# Substitutions in an antibody Fv designed against an MBG domain-containing protein

The target was an MBG domain-containing protein from Algoriphagus aestuariicola, possibly a single domain of it: EGNLEITERAIEVTADDQTKVYGEADPALTYQITSGSLAFSDAFTGALGRDAGEDVGNYAITQGTLALSSNYDLSFVEGNLEIT

The starting Fv, with its heavy (H:) and light (L:) chains each numbered sequentially, was: VH: QVQLVQSGGEVKKPGASVKVSCKASGYTFTNDQISWVRQAPGQGLEWMGWIIPADGQTNYEQKFQGRVTMTTDTSTGTAYMELRSLTSDDTAVYYCARIPQDYYDPDTSMGMDVWGQGTTVTVSS VL: DIQLTQSPDSLAVSLGERATINCKSSQSLYLKNLKKNALAWYQQKPGQPPKLLIYWASTRASGVPDRFSGSGSGTDFTLTISSLQAEDVAVYYCQQFAAVPWTFGGGTKVDIK

In silico complex, binder last:
């Protein structure tokens, strides 16, 4: 008797930095896969988030609800939204 | 008040295409995603795909890949789903539904919280 | 793809009594980064679109009566109606949003006994 063990697929996602002028709507928050890859026709669910605020300054772009199934070991690198 | 209002029912012949519209109001259209779900008579719910209005990204269920196109018109707040090469198996009620996104709260609902009224598409020879 | 199996297919419950609907997933719906299970429950009455009842396995959507509750984790989930009312006659669906493609259970019809 033998066993096949299937382990999690590693993947790293990095949020893109963004900017906007005070008073404007947020740009679309985007990300890149910076290590690893998606298998088959798998895709992310959910979306990025960010720290709250509209004053001039810097706000982390966070993982939010962005997720993959339990088949993945997802690592996330935050980005930055600069409001000027 | 948040609403999704869909275009009216259609009768099509096999081989034709149908394009269903879904007009959103009462929220910022580009902040949320739109999912399309259909239900054949007497059957359960079947997810077809989703579109992100902010950038137009789509994800289609494999069964529909190649026959479905989902688009949005952000100037009118309207989502569209076009299904091509219709067969009698495509007879169903087609729903659009909103998937809310709140950047600031990671507990944001991922459920389809607002649904259109449905568009009946009948495919018959 | 993640398969969702609901049981029972139909159920008849006396007014005021408890109704229990199960949903079993072929894969875990647990999302590590959120420490939550990506499962939703919907109610659908004849001629109407589905209505969201529960998301994240146990969180009630706005305006949903307290008698509806969700529980479970991993692969096993339950929708409970603690005291069935006449207006609760409907078909109930579970739905996973852990992985694309998103899938629904086959539905459970709840009637008054």
């Amino acid at each position: 008797e033998g066993n096949l063990e299937i382990t999690e697929r590693a993947i790293e996602v990095t949020a893109d930095d963004q900017t906007k002028v005070y008073g404007e709507a947020d740009p679309a928050l985007t990300y890149q896969i910076t290590s690893g890859s998606l298998a088959f026709s798998d895709a992310f669910t959910g979306a990025l988030g960010r720290d709250a605020g509209e004053d001039v300054g810097n706000y982390a772009i966070t993982q939010g609800t962005l997720a993959l199934s339990s088949n993945y070991d997802l690592s996330f690198v935050e980005g930055n939204l600069e409001i000027t | 008040q948040v609403q999704l209002v869909q275009s009216g029912g259609e009768v099509k012949k096999p081989g034709a295409s149908v394009k269903v519209s879904c007009k959103a109001s009462g929220y910022t259209f580009t902040n949320d995603q739109i999912s399309w779900v259909r239900q054949a008579p007497g059957q359960g719910l079947e997810w077809m795909g989703w579109i992100i209005p902010a950038d137009g990204q789509t994800n289609y269920e494999q069964k529909f890949q190649g026959r479905v196109t989902m688009t949005t018109d952000t100037s009118t707040g309207t989502a569209y789903m076009e299904l091509r090469s219709l067969t009698s198996d495509d007879t169903a009620v087609y729903y659009c539904a909103r998937i809310p996104q709140d950047y600031y709260d990671p507990d944001t609902s991922m459920g389809m919280d607002v649904w259109g009224q449905g568009t009946t598409v009948t495919v018959s020879s | 793809d993640i398969q969702l199996t609901q049981s029972p297919d139909s159920l008849a419950v006396s007014l005021g009594e408890r109704a229990t609907i199960n949903c079993k997933s072929s894969q875990s719906l647990y999302l590590k980064n959120l420490k939550k299970n990506a499962l939703a429950w919907y109610q659908q009455k004849p001629g109407q679109p589905p209505k969201l009842l529960i998301y994240w396995a146990s969180t009630r959507a706005s305006g949903v009566p307290d008698r509806f509750s969700g529980s479970g984790s991993g692969t096993d989930f339950t929708l409970t109606i603690s005291s069935l009312q006449a207006e609760d006659v409907a078909v109930y669906y579970c739905q996973q949003f852990a992985a694309v493609p998103w899938t629904f259970g086959g539905g459970t019809k709840v009637d008054i006994k």

Binding was never measured, and every structure and outcome described here is a computational prediction.

Round 1. Proline in place of H:Trp50, glycine in place of H:Tyr104 and serine in place of L:Leu31 together ranked lower than the starting design, which remained the incumbent. H:Tyr104, in CDR-H3, had hydrogen-bonded to target Arg50 and Glu54 while lying against Arg50, Asp51 and Ala52. L:Leu31 in CDR-L1 had rested on target Ala67, and H:Trp50 in CDR-H2 had grazed target Phe44. The variant could not be placed reliably on the target. Losing the tyrosine was a plausible cause, though its effect was not isolated.

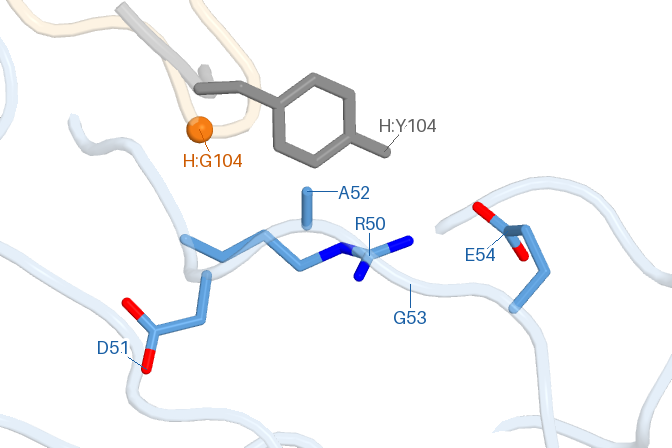
Glycine in place of H:Tyr104 beside target Arg50 to Glu54, with the old side chain gray, the new residue orange and the target blue. Each close-up shows one of several predicted models, with close polar atoms joined by dashes; the description keeps to bonds found in a majority of the models.

Round 2. Leucine in place of L:Ala98, in CDR-L3, was computed to be unfavorable. The alanine had made only glancing contact with target Thr45, Leu68 and Ser69, and with leucine no dependable binding arrangement emerged. Light contact need not mean spare room: the larger, branched side chain probably did not fit.

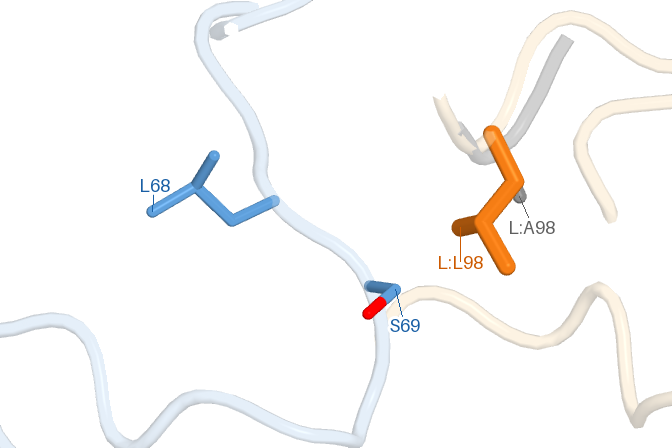
Leucine in place of L:Ala98, near target Leu68 and Ser69.

Round 3. Glycine in place of H:Pro106, tyrosine in place of H:Thr108 and valine in place of H:Met110, all in CDR-H3, left the ranking about the same and were not kept. The methionine had lain against target Thr45 and Gly46, the proline had brushed target Gly64 and Thr65, and the threonine had lacked a consistent partner. None of the new residues held a lasting contact, which suggested that the lost ones mattered little.

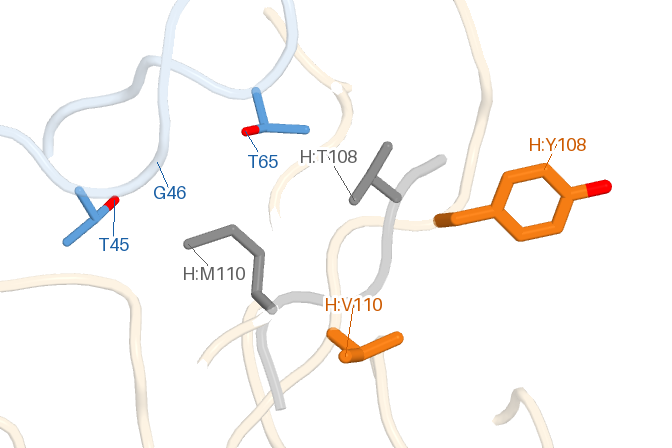
Valine in place of H:Met110 and tyrosine in place of H:Thr108, with target Thr45, Gly46 and Thr65.

Round 4. With aspartate in place of H:Tyr103 and glutamate in place of L:Lys32, the design underperformed in silico. The CDR-H3 tyrosine had packed against target Asp26, Leu29, Gly49 and Arg50, with a hydrogen bond between its backbone and that of Arg50. The CDR-L1 lysine had formed a salt bridge with target Glu8. The variant's placement was uncertain, but each substitution put a negative charge where a target carboxylate had been close, so repulsion at either site could have contributed.

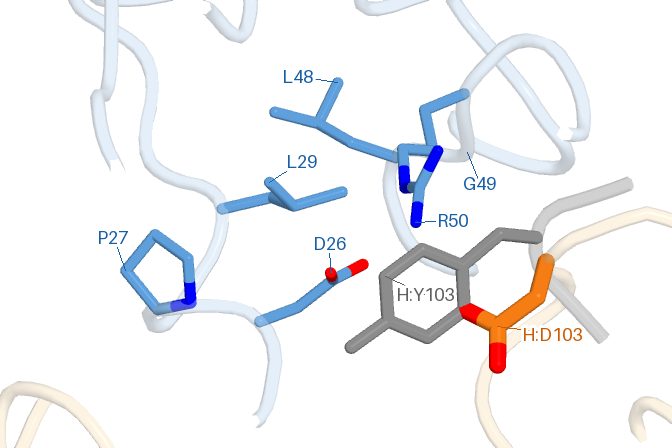
Aspartate in place of H:Tyr103, among target residues including Asp26, Leu29 and Arg50.

Round 5. Lysine in place of H:Tyr103 was favored by the calculation, and this design became the incumbent. The lysine formed a salt bridge with target Asp26 while keeping the contact with Gly49 and the backbone hydrogen bond to Arg50. The new charge pair apparently outweighed the costs: the ring's packing was gone, the lysine sat near the likewise positive target Arg50, and H:Tyr104 no longer rested on target Asp51.

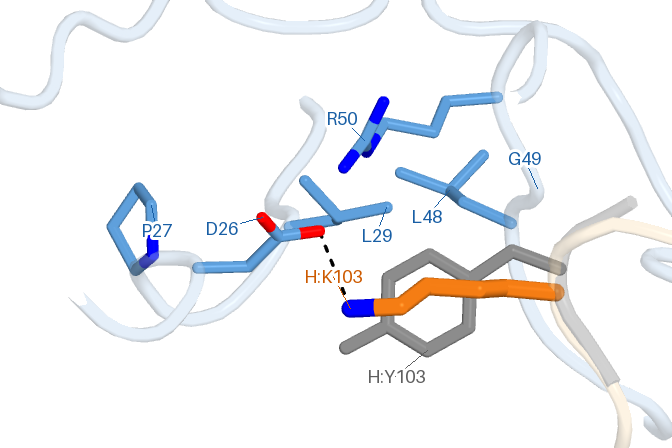
Lysine in place of H:Tyr103, with target residues including Asp26, Gly49 and Arg50.

Round 6. Arginine in place of H:Pro106 made no clear difference to the ranking, so the incumbent stood. Like the proline, the arginine lay against target Gly64, and it added a hydrogen bond to that residue's backbone. L:Asn33 also gained one to the backbone of target Leu66. Such bonds may only repay the cost of displacing water and restraining a flexible side chain.

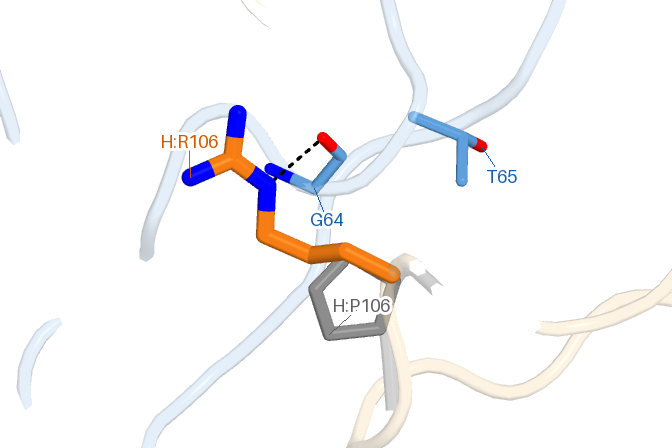
Arginine in place of H:Pro106, beside target Gly64 and Thr65.

Round 7. Proline in place of L:Ala98 and glycine in place of L:Ala99 outperformed the incumbent in silico, and both were carried forward. The proline skimmed target Thr45, Leu68 and Ser69, as the alanine had, and also Ala67. The glycine only grazed target Ser69, where L:Ala99 had packed, and L:Gln27 lost its hydrogen bond to target Asn71. These contacts did not explain the gain. Rigid proline followed by flexible glycine often suits a turn, so the pair may have helped shape CDR-L3.

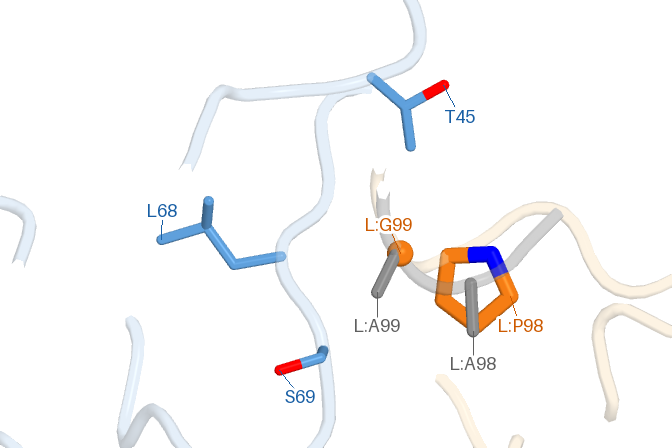
Proline in place of L:Ala98 and glycine in place of L:Ala99, with target Thr45, Leu68 and Ser69.

Round 8. Serine in place of H:Tyr104, combined with leucine in place of L:Pro98, ranked far lower. The tyrosine had hydrogen-bonded to target Arg50 and leaned on Arg50 and Ala52, contacts that serine was probably too short to reproduce. Leucine had already been disfavored on its own at L:98. No convincing complex was predicted, and the loss could not be divided between the substitutions.

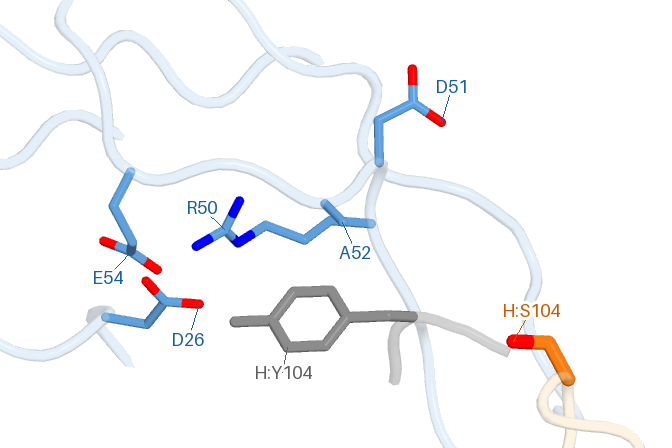
Serine in place of H:Tyr104, with the variant overlaid on the earlier design's pose near target Asp26, Arg50, Asp51, Ala52 and Glu54.

Round 9. Glutamate in place of L:Gln27, in CDR-L1, was disfavored by the calculation. The glutamine had hydrogen-bonded to target Ser70, whereas the glutamate bonded to target Asn71. The change of partner did not itself account for the drop. Because the side chains are similar in size, the added negative charge, facing an acidic target, was a possible cause.

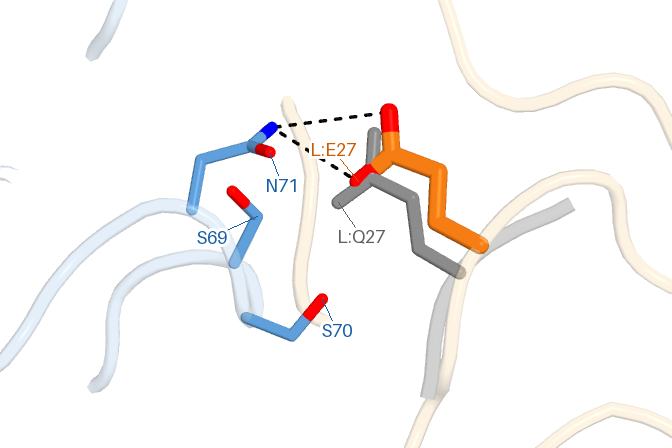
Glutamate in place of L:Gln27, next to target Ser69, Ser70 and Asn71.

Round 10. Glutamine in place of L:Trp102, in CDR-L3, underperformed in silico. Both residues hydrogen-bonded to target Thr45. The variant even gained hydrogen bonds from H:Gln101 to target Thr65 and from L:Gln27 to target Asn71, along with contact between H:Tyr104 and target Asp51. The contacts thus left the result unexplained, although the large indole ring may have supported the surrounding loops in a way glutamine could not.

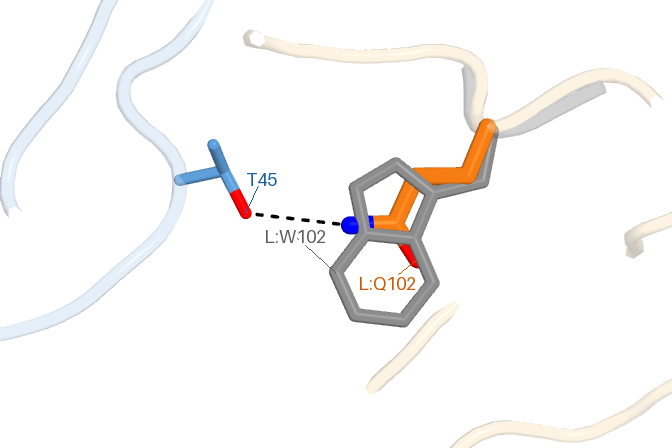
Glutamine in place of L:Trp102, beside target Thr45.

Round 11. Arginine in place of L:Pro98 was computed to be strongly unfavorable. The proline had sat lightly against target Thr45, Ala67, Leu68 and Ser69, while the arginine variant found no well-defined position on the target. This uncharged patch offered no acidic partner and, as leucine had suggested, probably little space. Any loop restraint from the proline was also lost.

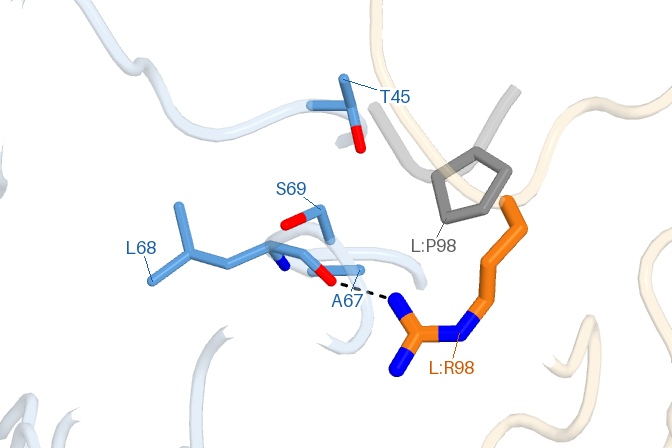
Arginine in place of L:Pro98, with target Thr45, Ala67, Leu68 and Ser69.

Round 12. Tyrosine in place of H:Lys103, a return to the starting residue, ranked lower. The ring packed against target Asp26, Leu29 and Arg50, and the backbone hydrogen bond to Arg50 survived, but the salt bridge to Asp26 disappeared. This mirrored round 5 with a different CDR-L3, strengthening the inference that charge pairing was worth more here than aromatic packing.

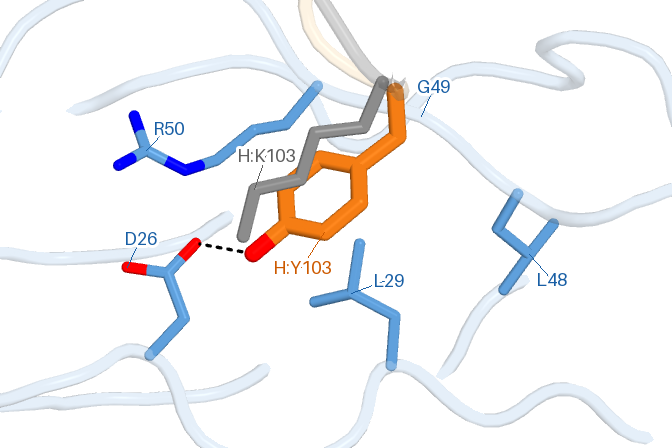
Tyrosine in place of H:Lys103, near target residues including Asp26, Leu29 and Arg50.

Round 13. Leucine in place of H:Gln101, leucine in place of L:Phe97 and histidine in place of L:Pro98 were heavily disfavored as a set. The old contacts had all been faint: the CDR-H3 glutamine with target Ala47 and Thr65, the CDR-L3 phenylalanine with target Thr45, and the proline with its usual patch. The new complex was too uncertain to interpret. Crowding by histidine would fit earlier results at L:98, but either leucine could have contributed.

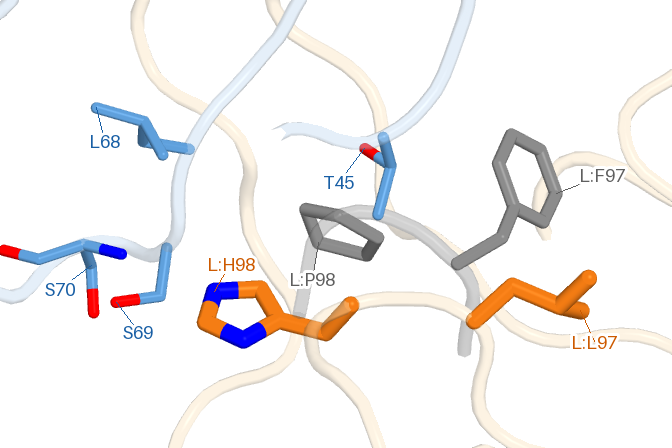
Histidine in place of L:Pro98 and leucine in place of L:Phe97, with target Thr45, Leu68, Ser69 and Ser70.

Round 14. A design with isoleucine in place of H:Lys103, lysine in place of L:Phe97 and methionine in place of L:Pro98 underperformed by a wide margin in silico. It yielded no trustworthy binding geometry. Isoleucine could not pair with the charge of target Asp26, lysine replaced a hydrophobic ring near target Thr45 with a charge, and methionine again added bulk at L:98. Any of these might have been responsible.

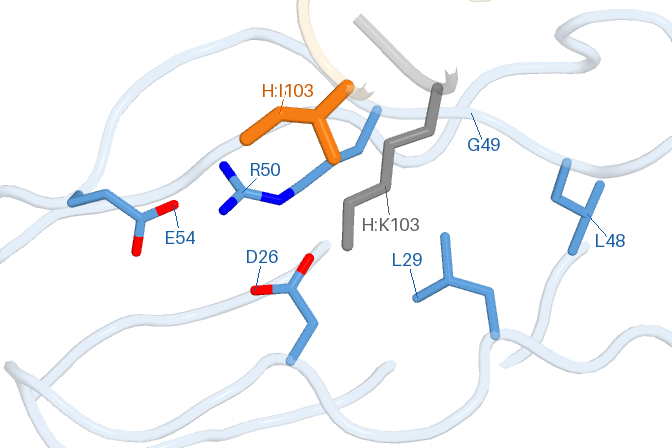
Isoleucine in place of H:Lys103, among target residues including Asp26, Leu29 and Arg50.

Round 15. Tyrosine in place of H:Pro100, serine in place of H:Met110 and methionine in place of L:Phe97 together ranked higher, giving a new incumbent. Neither CDR-H3 position touched the target consistently just before or after the change. L:Met97 made a backbone hydrogen bond to target Thr45, which the phenylalanine had only brushed. Elsewhere, H:Gln101 gained a hydrogen bond to target Thr65, and H:Lys103 settled against target Leu29 and Arg50. The loops may have seated differently, but no single substitution could be credited.

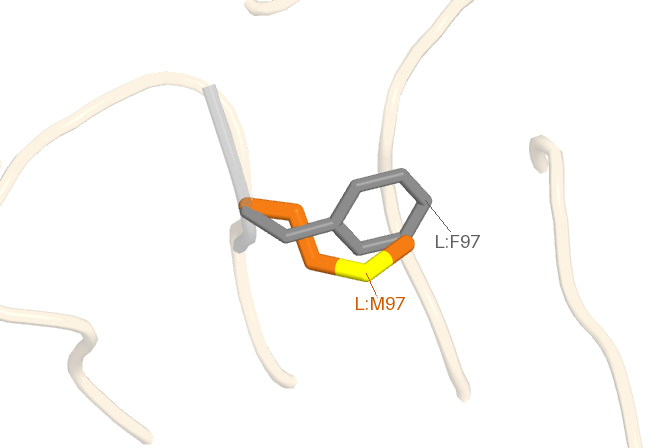
Methionine in place of L:Phe97, with no target residue near enough to be drawn.

Round 16. Isoleucine in place of H:Tyr104, alanine in place of L:Lys32 and threonine in place of L:Pro98 were computed to be unfavorable. Isoleucine kept the packing against target Arg50 and Ala52 but lost the hydrogen bond to Arg50, and alanine gave up the salt bridges to target Glu8 and Asp73. Threonine rested against target Ser69, replacing the proline's backbone hydrogen bond to it. Hydrogen bonds from L:Ser28 to target Ser70 and from L:Asn33 to target Gln63 also vanished. New packing of L:Leu34 on target Thr65 and L:Trp102 on target Thr45 apparently did not compensate, nor did the separation of the like charges on H:Lys103 and target Arg50.

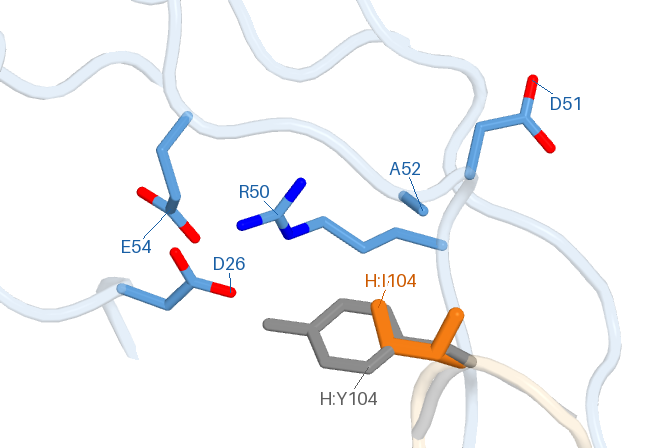
Isoleucine in place of H:Tyr104, near target residues including Arg50, Ala52 and Glu54.

The best design overall came from round 15 and ranked far higher than the start. It carried H:Tyr100, H:Lys103, H:Ser110, L:Met97, L:Pro98 and L:Gly99, and its interface was predicted with moderate confidence.

Its sequence was: VH: QVQLVQSGGEVKKPGASVKVSCKASGYTFTNDQISWVRQAPGQGLEWMGWIIPADGQTNYEQKFQGRVTMTTDTSTGTAYMELRSLTSDDTAVYYCARIYQDKYDPDTSSGMDVWGQGTTVTVSS VL: DIQLTQSPDSLAVSLGERATINCKSSQSLYLKNLKKNALAWYQQKPGQPPKLLIYWASTRASGVPDRFSGSGSGTDFTLTISSLQAEDVAVYYCQQMPGVPWTFGGGTKVDIK

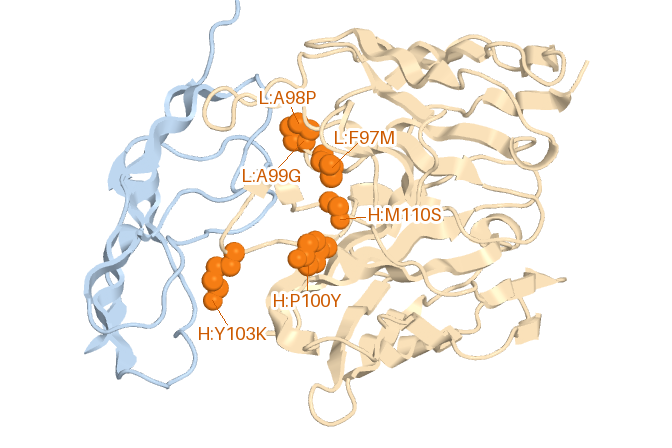
The whole final complex, with the target pale blue, the binder pale orange and the side chains that differ from the start as orange spheres.

The predictions favored a binder that met this target's acidic residues with positive charges and hydrogen-bonded to its loops. The clearest preference was for lysine at H:103, paired with target Asp26. Tyrosine at H:104, against target Arg50 and Ala52, and lysine at L:32, paired with target Glu8 and Asp73, also appeared to carry the interface, though neither was changed alone. Neutral glutamine was preferred to glutamate at L:27, and tryptophan to glutamine at L:102. Near target Thr45 and Ser69, the calculation favored a compact proline and glycine at L:98 and L:99, and L:Met97 in combination with H:Tyr100 and H:Ser110.

The predictions argued most consistently against large side chains at L:98, where leucine and arginine were each disfavored alone. Designs that added negative charge or removed H:Tyr104 or the interface lysines also ranked lower. Additional contacts were not enough on their own to improve predicted binding.